Researcher: The target is a bacterial GIY-YIG domain-containing protein, possibly just one domain of it: MHFAYMVRCSDNSLYSGYTKGNGPEKRIEMHNRGIGSKYTRARLPVKLVYFEKFQSKSEAMKREYAFKKLNKKQKEKLVKEFGME

The starting design is a 94-residue minibinder: DEREIEYDRIKQHAMDDVFEKYEKEKGKNFELILKIIKEMLSEVKKRAKKKGLSDLVNNKELITTAKDKLMFMLEDKKEKEAVENVYKKLMAEQ

Backbone model:
Amino acid sequence: MHFAYMVRCSDNSLYSGYTKGNGPEKRIEMHNRGIGSKYTRARLPVKLVYFEKFQSKSEAMKREYAFKKLNKKQKEKLVKEFGME
Amino acid sequence: DEREIEYDRIKQHAMDDVFEKYEKEKGKNFELILKIIKEMLSEVKKRAKKKGLSDLVNNKELITTAKDKLMFMLEDKKEKEAVENVYKKLMAEQ
Repeated sequence: MHFAYMVRCSDNSLYSGYTKGNGPEKRIEMHNRGIGSKYTRARLPVKLVYFEKFQSKSEAMKREYAFKKLNKKQKEKLVKEFGME
Repeated sequence: DEREIEYDRIKQHAMDDVFEKYEKEKGKNFELILKIIKEMLSEVKKRAKKKGLSDLVNNKELITTAKDKLMFMLEDKKEKEAVENVYKKLMAEQ
């Protein structure tokens, strides 16, 4: 399965990513160990707050890129409606 | 910096894509780990070049990032030992 996800960083910012697996949780652990990305390494700890599951890698990556185009208000709306936080 | 954010994303995606090719291989030895890490570095450099980001490439940093990713992703002790040995070899060559 493929996932487009967002994490809440320690400075209250949102970081979006893509991962493959049985869930995004292993990728979140990578972030919290400081080996996920430069952005999140400077803003640990991070917490999973949003994800969408896809059968297709291309669809998940397309969604990840769409997250990059959203402003903070739009991303916060997705996170709030998802209800994981 | 947007350039550094994009480069970091390239590293992440390229190394994941390469690892996926070999994820199901069992008993990854020194030779296979060496091949995987070299392929990860090559793929990062290829994608960075396409985006005009080659100036951000650092071999020591890439080798360390690849080693850390594999140490996290692999569970087998012998495979992890191979990763450490390949890491030492590649760093000595820098």

How does it sit on the target?

Modeller: All the structures and effects here are computed predictions, plausible but not verified by measurement. Along binder helix 1, E4, R9, D16, D17 and E20 form salt bridges with target K38, E64, R27, K57 and K20, respectively. Binder D8 and Q12 hydrogen-bond to the backbone of a target loop, at K38 and G36. On helix 3, binder F72 lies against target K26, E29, M30, R33 and I35, with binder D68, K69 and M73 around it.

Researcher: True or false: relative to the start, E20R would favor binding.

Modeller: False; it is predicted to disfavor binding strongly. Binder E20 pairs with target K20, and with arginine there is no reliable bound arrangement. Replacing an attraction with two facing positive charges is the likely cause.

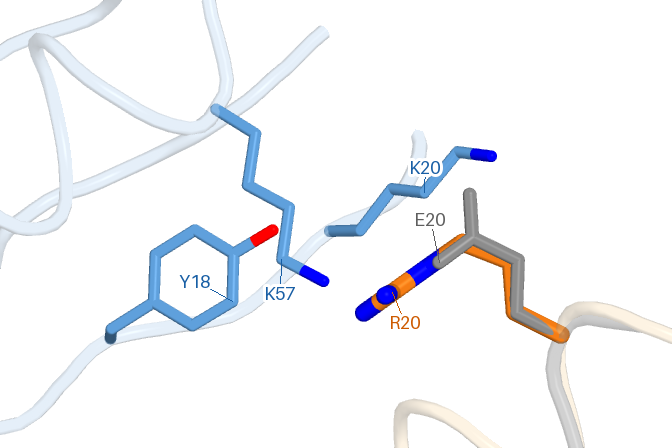
E20R laid onto the starting pose, with the old side chain gray, the new one orange, and target Y18, K20 and K57 blue. Only one of the repeated predictions is pictured each time, with dashes for its possible hydrogen bonds; the discussion ignores those that don't recur across predictions.

Researcher: Does D8A make a better or a worse binder?

Modeller: A far worse one, by prediction. Binder D8 rests against target S37 and K38 and accepts a backbone hydrogen bond from K38. Alanine's side chain cannot make that bond, which may be why this variant's placement is uncertain.

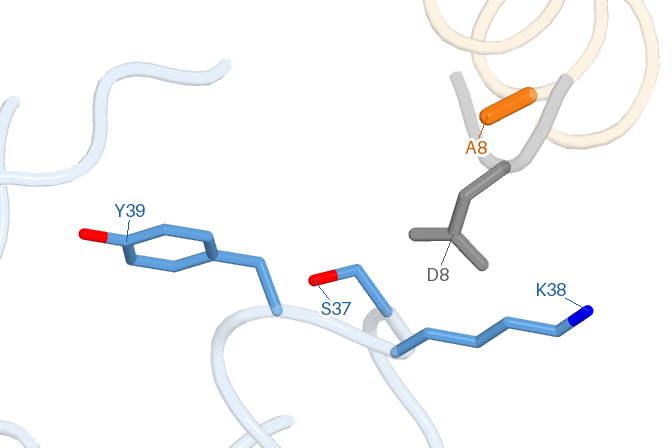
D8A beside target S37, K38 and Y39.

Researcher: Is binding preserved with E4M, D17Q and E20L together?

Modeller: No, predicted binding is greatly reduced. These helix 1 swaps remove the acids that pair with target K38, K57 and K20, and no dependable pose remains. The combined loss of charge is a plausible cause, but no single swap can be blamed. The start remains the current lead.

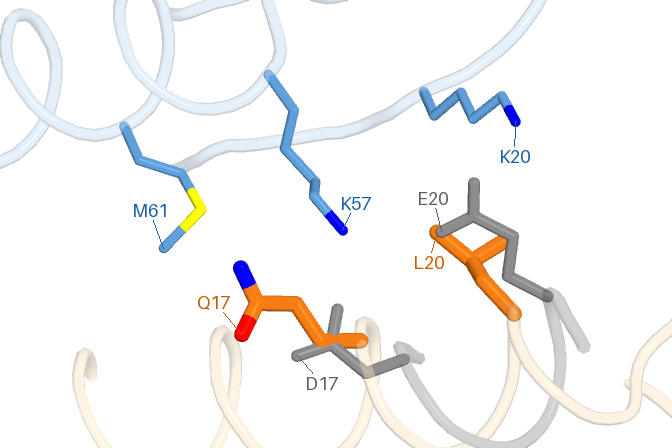
E20L and D17Q near target K20, K57 and M61.

Researcher: True or false: K69Y would favor binding.

Modeller: True, and the predicted gain is large. On helix 3, binder K69 touches target M30 but holds a positive charge near target R27. Tyrosine keeps the M30 contact, and binder Q12 gains a hydrogen bond to R27. A neutral ring probably relieves repulsion while suiting the nonpolar methionine. This variant becomes the current lead.

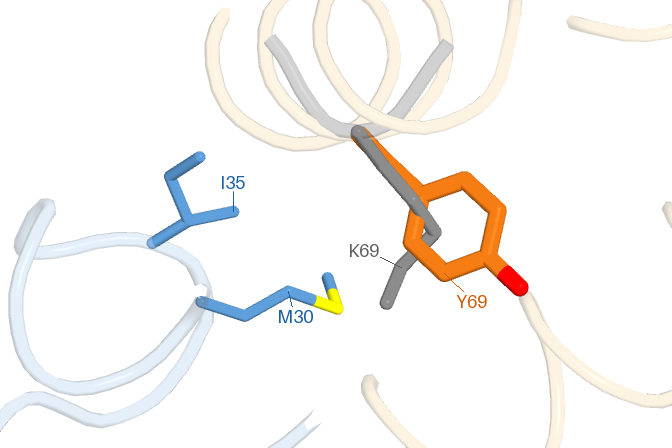
K69Y beside target M30 and I35.

Researcher: Is the binder better or worse with T65F, F72Y and M73E added?

Modeller: Far worse in the predictions. Binder T65 grazes target G36, and phenylalanine only brushes I35, G36 and R41. Binder Y72 keeps its neighbors and adds hydrogen bonds to target E29 and the K26 backbone, while binder E73 replaces packing against K26 with a salt bridge. These contacts don't explain the loss.

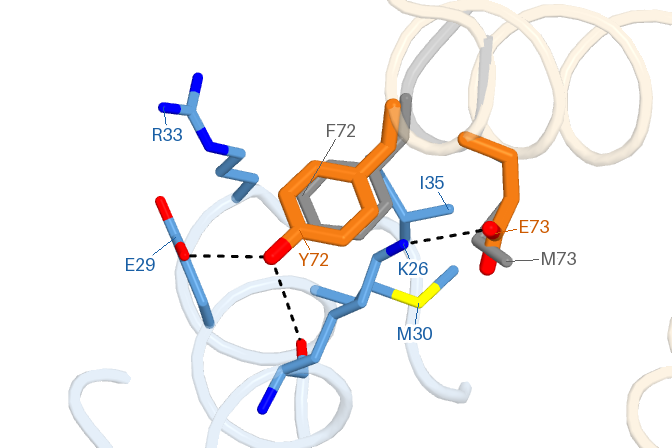
F72Y and M73E with target K26, E29, M30, R33 and I35.

Researcher: Is binding preserved in the E6L variant?

Modeller: No, it is predicted to be reduced. In the current lead, E6 on binder helix 1 forms a salt bridge with target K68. Leucine finds no lasting contact, so an attraction seems to be lost with nothing in return.

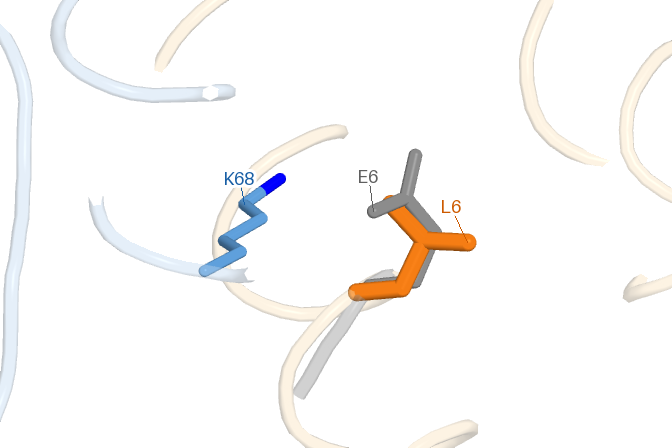
E6L near target K68.

Researcher: True or false: E4K, D16E and F72L together would favor binding.

Modeller: False; modelled binding falls sharply, and the binder cannot be placed reliably. The swaps reverse the charge facing target K38, lengthen the acid paired with target R27, and remove the ring lying against target M30 and its neighbors. Any of these could contribute.

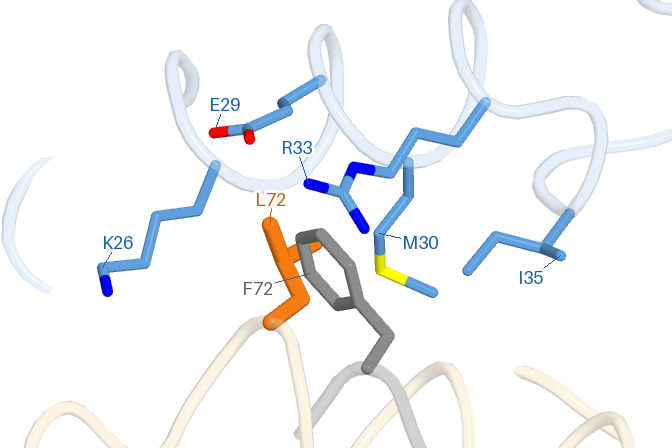
F72L with target K26, E29, M30, R33 and I35.

Researcher: Does E4D give a better or a worse binder?

Modeller: Neither; predicted binding stays comparable. Binder E4 forms a salt bridge with target K38, which the shorter aspartate hardly reaches. That suggests the bridge contributes little. The current lead still carries only K69Y.

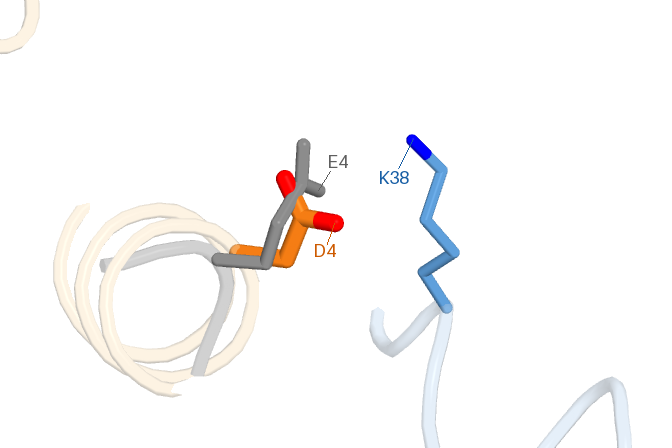
E4D near target K38.

Researcher: Is binding preserved with E6L, D8Y and Q12Y?

Modeller: No, it is expected to drop steeply, and no trustworthy pose emerges. The original binder residues bond to target K68, the K38 backbone and R27, respectively. Losing those polar links while adding bulky rings may disrupt the seating of helix 1.

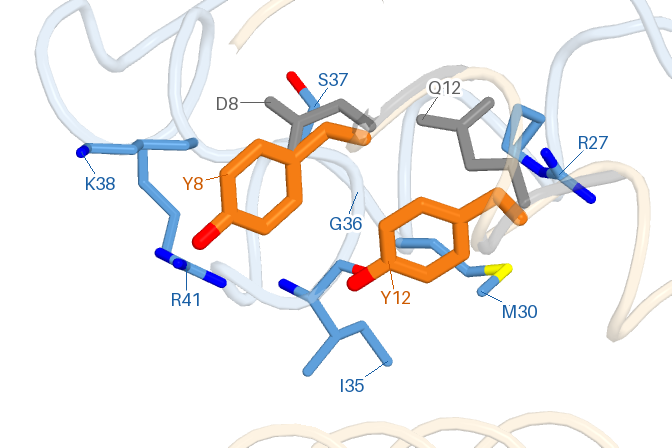
Q12Y and D8Y near target R27, I35, G36, S37 and K38.

Researcher: True or false: E4Q, E6K and R9I would favor binding.

Modeller: False; together they are predicted to disfavor it. Binder Q4 still touches target K38, but without a salt bridge. Binder K6 loses hold of target K68, and binder I9 leans on K68 but gives up arginine's pairing with target E64. The lost pairings may outweigh any relief from removing arginine's charge near K68.

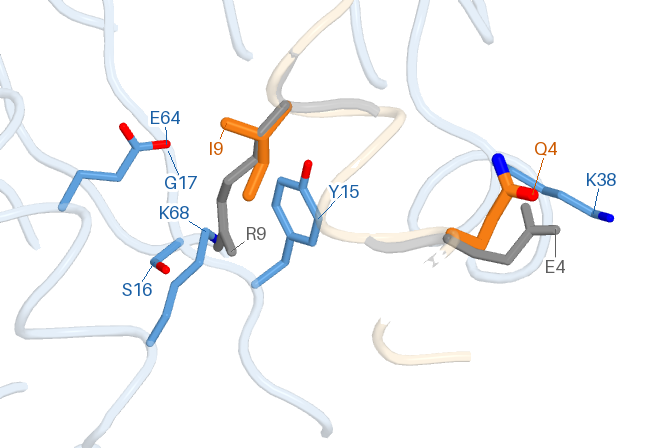
R9I and E4Q with target Y15, S16, K38, E64 and K68.

Researcher: Better or worse with E6R, D17E and M73F?

Modeller: Worse, as modelled. Binder E17 keeps the salt bridge to target K57, and binder F73 reaches target M30 as well as K26. Binder R6, however, puts a positive charge beside target K68. That is a reasonable suspect given E6L, though this variant doesn't isolate it.

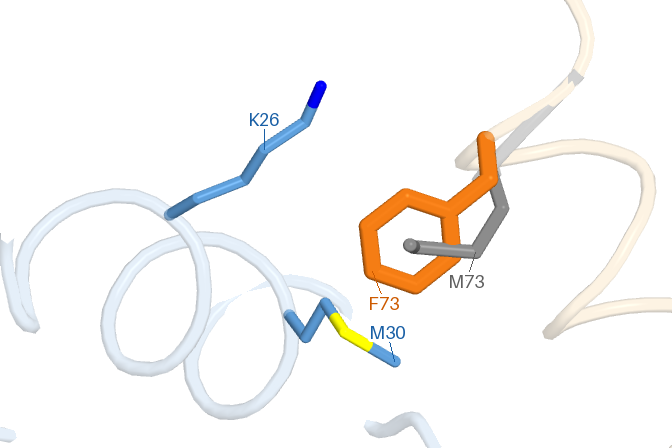
M73F beside target K26 and M30.

Researcher: Is binding preserved in the Q12L variant?

Modeller: Preserved and improved, according to the prediction. This helix 1 position trades a hydrogen bond to target R27 for contact with target G36. Glycine leaves the loop backbone accessible, and leucine may fit well against it. Elsewhere, binder M73 shifts from target K26 to M30, and binder E20 loses its packing against target K20 but keeps the salt bridge. The current lead now carries K69Y and Q12L.

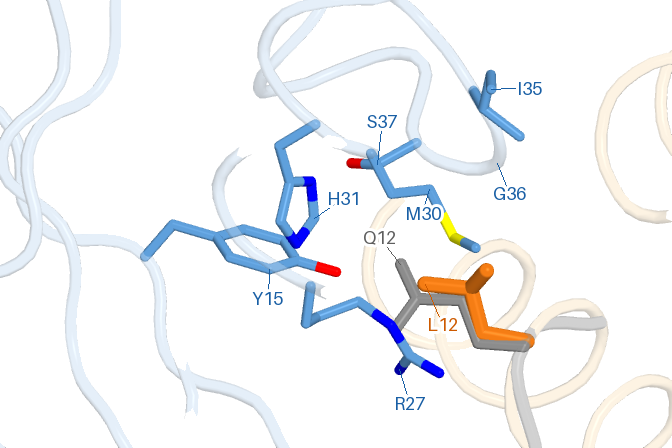
Q12L among target R27, M30, H31, I35 and G36.

Researcher: True or false: adding E4Q would favor binding.

Modeller: False; predicted binding is essentially unaffected. Binder Q4 rests against target K38 without the salt bridge, again suggesting that this charge is dispensable. The current lead stays as it is.

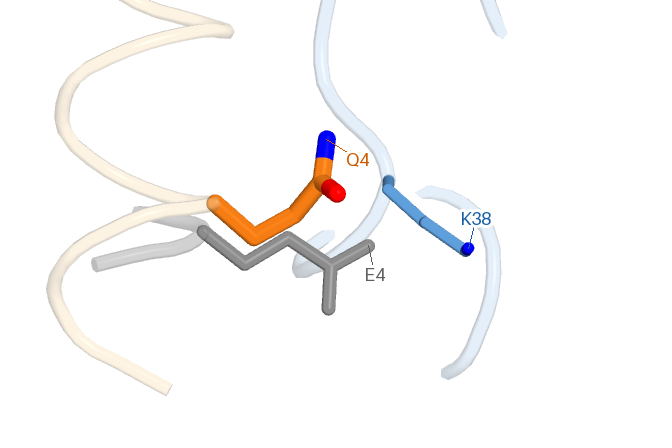
E4Q beside target K38.

Researcher: Does F72D make the binder better or worse?

Modeller: Much worse, by prediction. Binder D72 gains a salt bridge to target R33 and still touches I35, but the ring's contacts with target K26, E29 and M30 disappear. A charge pair apparently cannot replace that broad packing.

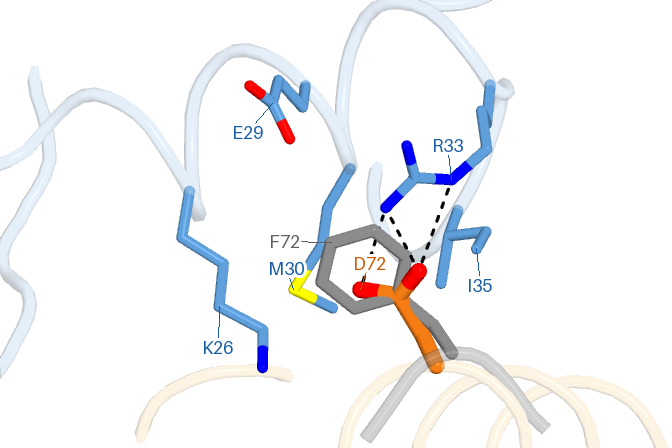
F72D with target K26, E29, M30, R33 and I35.

Researcher: Is binding preserved with E20K?

Modeller: No, computed binding is reduced. The binder's new lysine sits near the target's own K20, so the salt bridge probably gives way to repulsion, consistent with E20R. Binder H13 also loses contact with target M61, while binder M73 regains target K26.

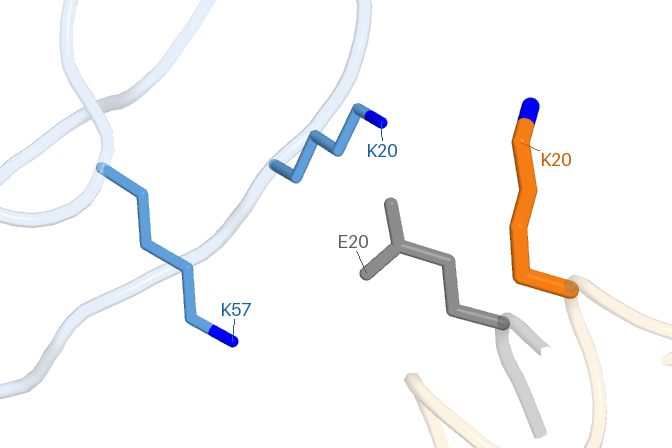
Binder E20K near target K20 and K57.

Researcher: True or false: D8R, R9E and E20D would favor binding.

Modeller: False; they are expected to weaken it. Binder R8 loses the backbone bond to target K38, instead bonding to T40 and touching H31, G36 and S37. Binder E9 pairs with target K68 but sits near the like-charged E64, while binder D20 keeps the bridge to target K20. Binder K11, L12 and H13 also change contacts, so the cause is hard to assign.

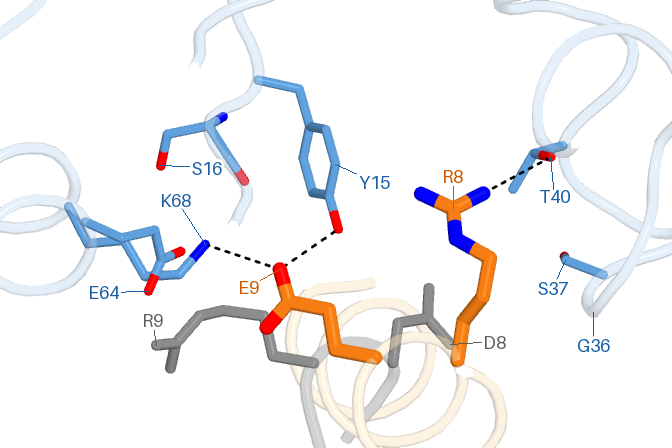
D8R and R9E with target G36, S37, T40, E64 and K68.

Researcher: Is L12Y a better or a worse binder than the current lead?

Modeller: A far worse one in the model. Binder Y12 keeps leucine's contact with target G36, adds M30 and I35, and hydrogen-bonds to the I35 backbone. Those gains don't account for the result. The larger ring may shift how the helices sit, since binder M73 moves from target M30 back to K26.

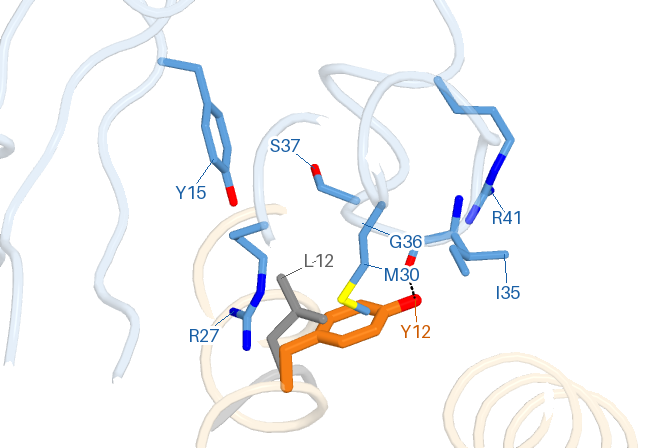
L12Y among target R27, M30, I35 and G36.

Researcher: Is binding preserved in the Y69W variant?

Modeller: No, the prediction is weaker binding. Either binder ring lies against target M30, so the contacts offer no clear reason. Tryptophan may simply be too bulky here. The current lead keeps L12 and Y69.

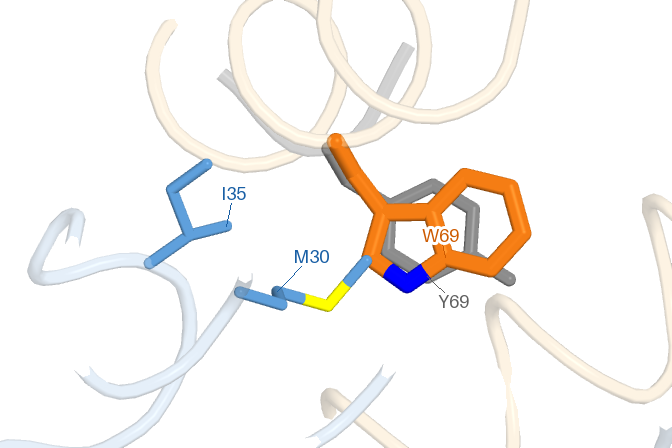
Y69W beside target M30 and I35.

Researcher: True or false: E4Q, R9N and E20Y would favor binding.

Modeller: True; predicted binding improves, and these swaps are carried forward. Binder R9 pairs with target E64 but lies near the positive K68. Neutral N9 instead hydrogen-bonds to target Y15, E64 and the S16 backbone. Binder Q4 and Y20 give up salt bridges and rest against target K38 and K20, respectively.

Elsewhere, binder D1 gains contact with target Y39 and a salt bridge to R43, and binder I5 meets target Y15, while binder H13 loses its hydrogen bond to target E64. Since E4Q alone changes little, the gain probably involves R9N, E20Y or both.

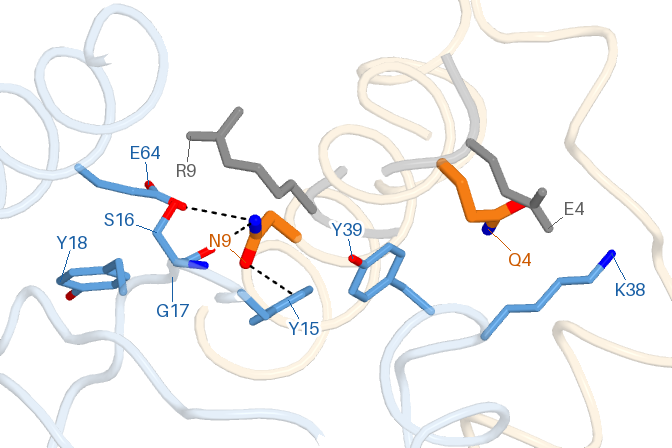
R9N and E4Q with target Y15, S16, K38, Y39 and E64.

Researcher: Which design is best overall?

Modeller: That last variant, which carries E4Q, R9N, Q12L, E20Y and K69Y. It has a confidently modelled interface and is predicted to bind far better than the start.

Its sequence is: DERQIEYDNIKLHAMDDVFYKYEKEKGKNFELILKIIKEMLSEVKKRAKKKGLSDLVNNKELITTAKDYLMFMLEDKKEKEAVENVYKKLMAEQ

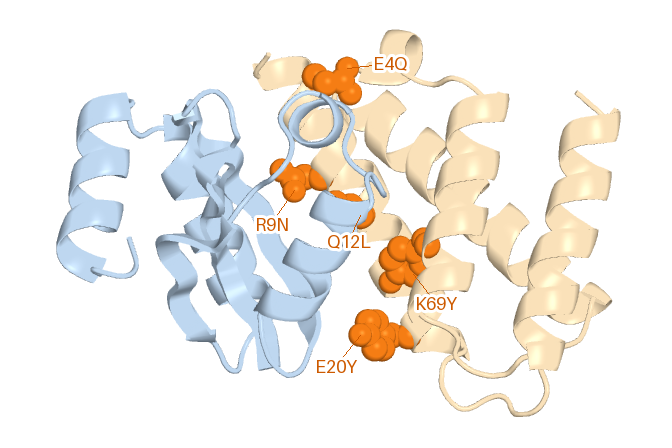
The whole final complex, with the target pale blue, the binder pale orange, and side chains that differ from the start as orange spheres.

Researcher: What does this target want from a binder?

Modeller: On binder helix 3, the predictions favor aromatic rings around target M30: phenylalanine at 72, spanning the patch from target K26 to I35, and tyrosine at 69. They disfavor aspartate at 72, and lysine or tryptophan at 69.

On helix 1, they favor aspartate at 8, bonding to the target loop from S37 to Y39, and leucine at 12, against target G36 and R27. Alanine at 8 and tyrosine at 12 both carry large predicted costs. Glutamate at 6 looks worth keeping, although its bridge to target K68 is not among the final contacts. Binder D16 and D17 retain their bridges to target R27 and K57, but neither is varied alone.

Asparagine at 9 and tyrosine at 20 are favored in combination, and position 4 tolerates glutamate, aspartate or glutamine. The predictions argue against positive side chains facing target K20, and probably R27 and K68 too. They also caution against bulk that merely adds contacts, since tyrosine at 12 touches more of the target than leucine does and fares far worse.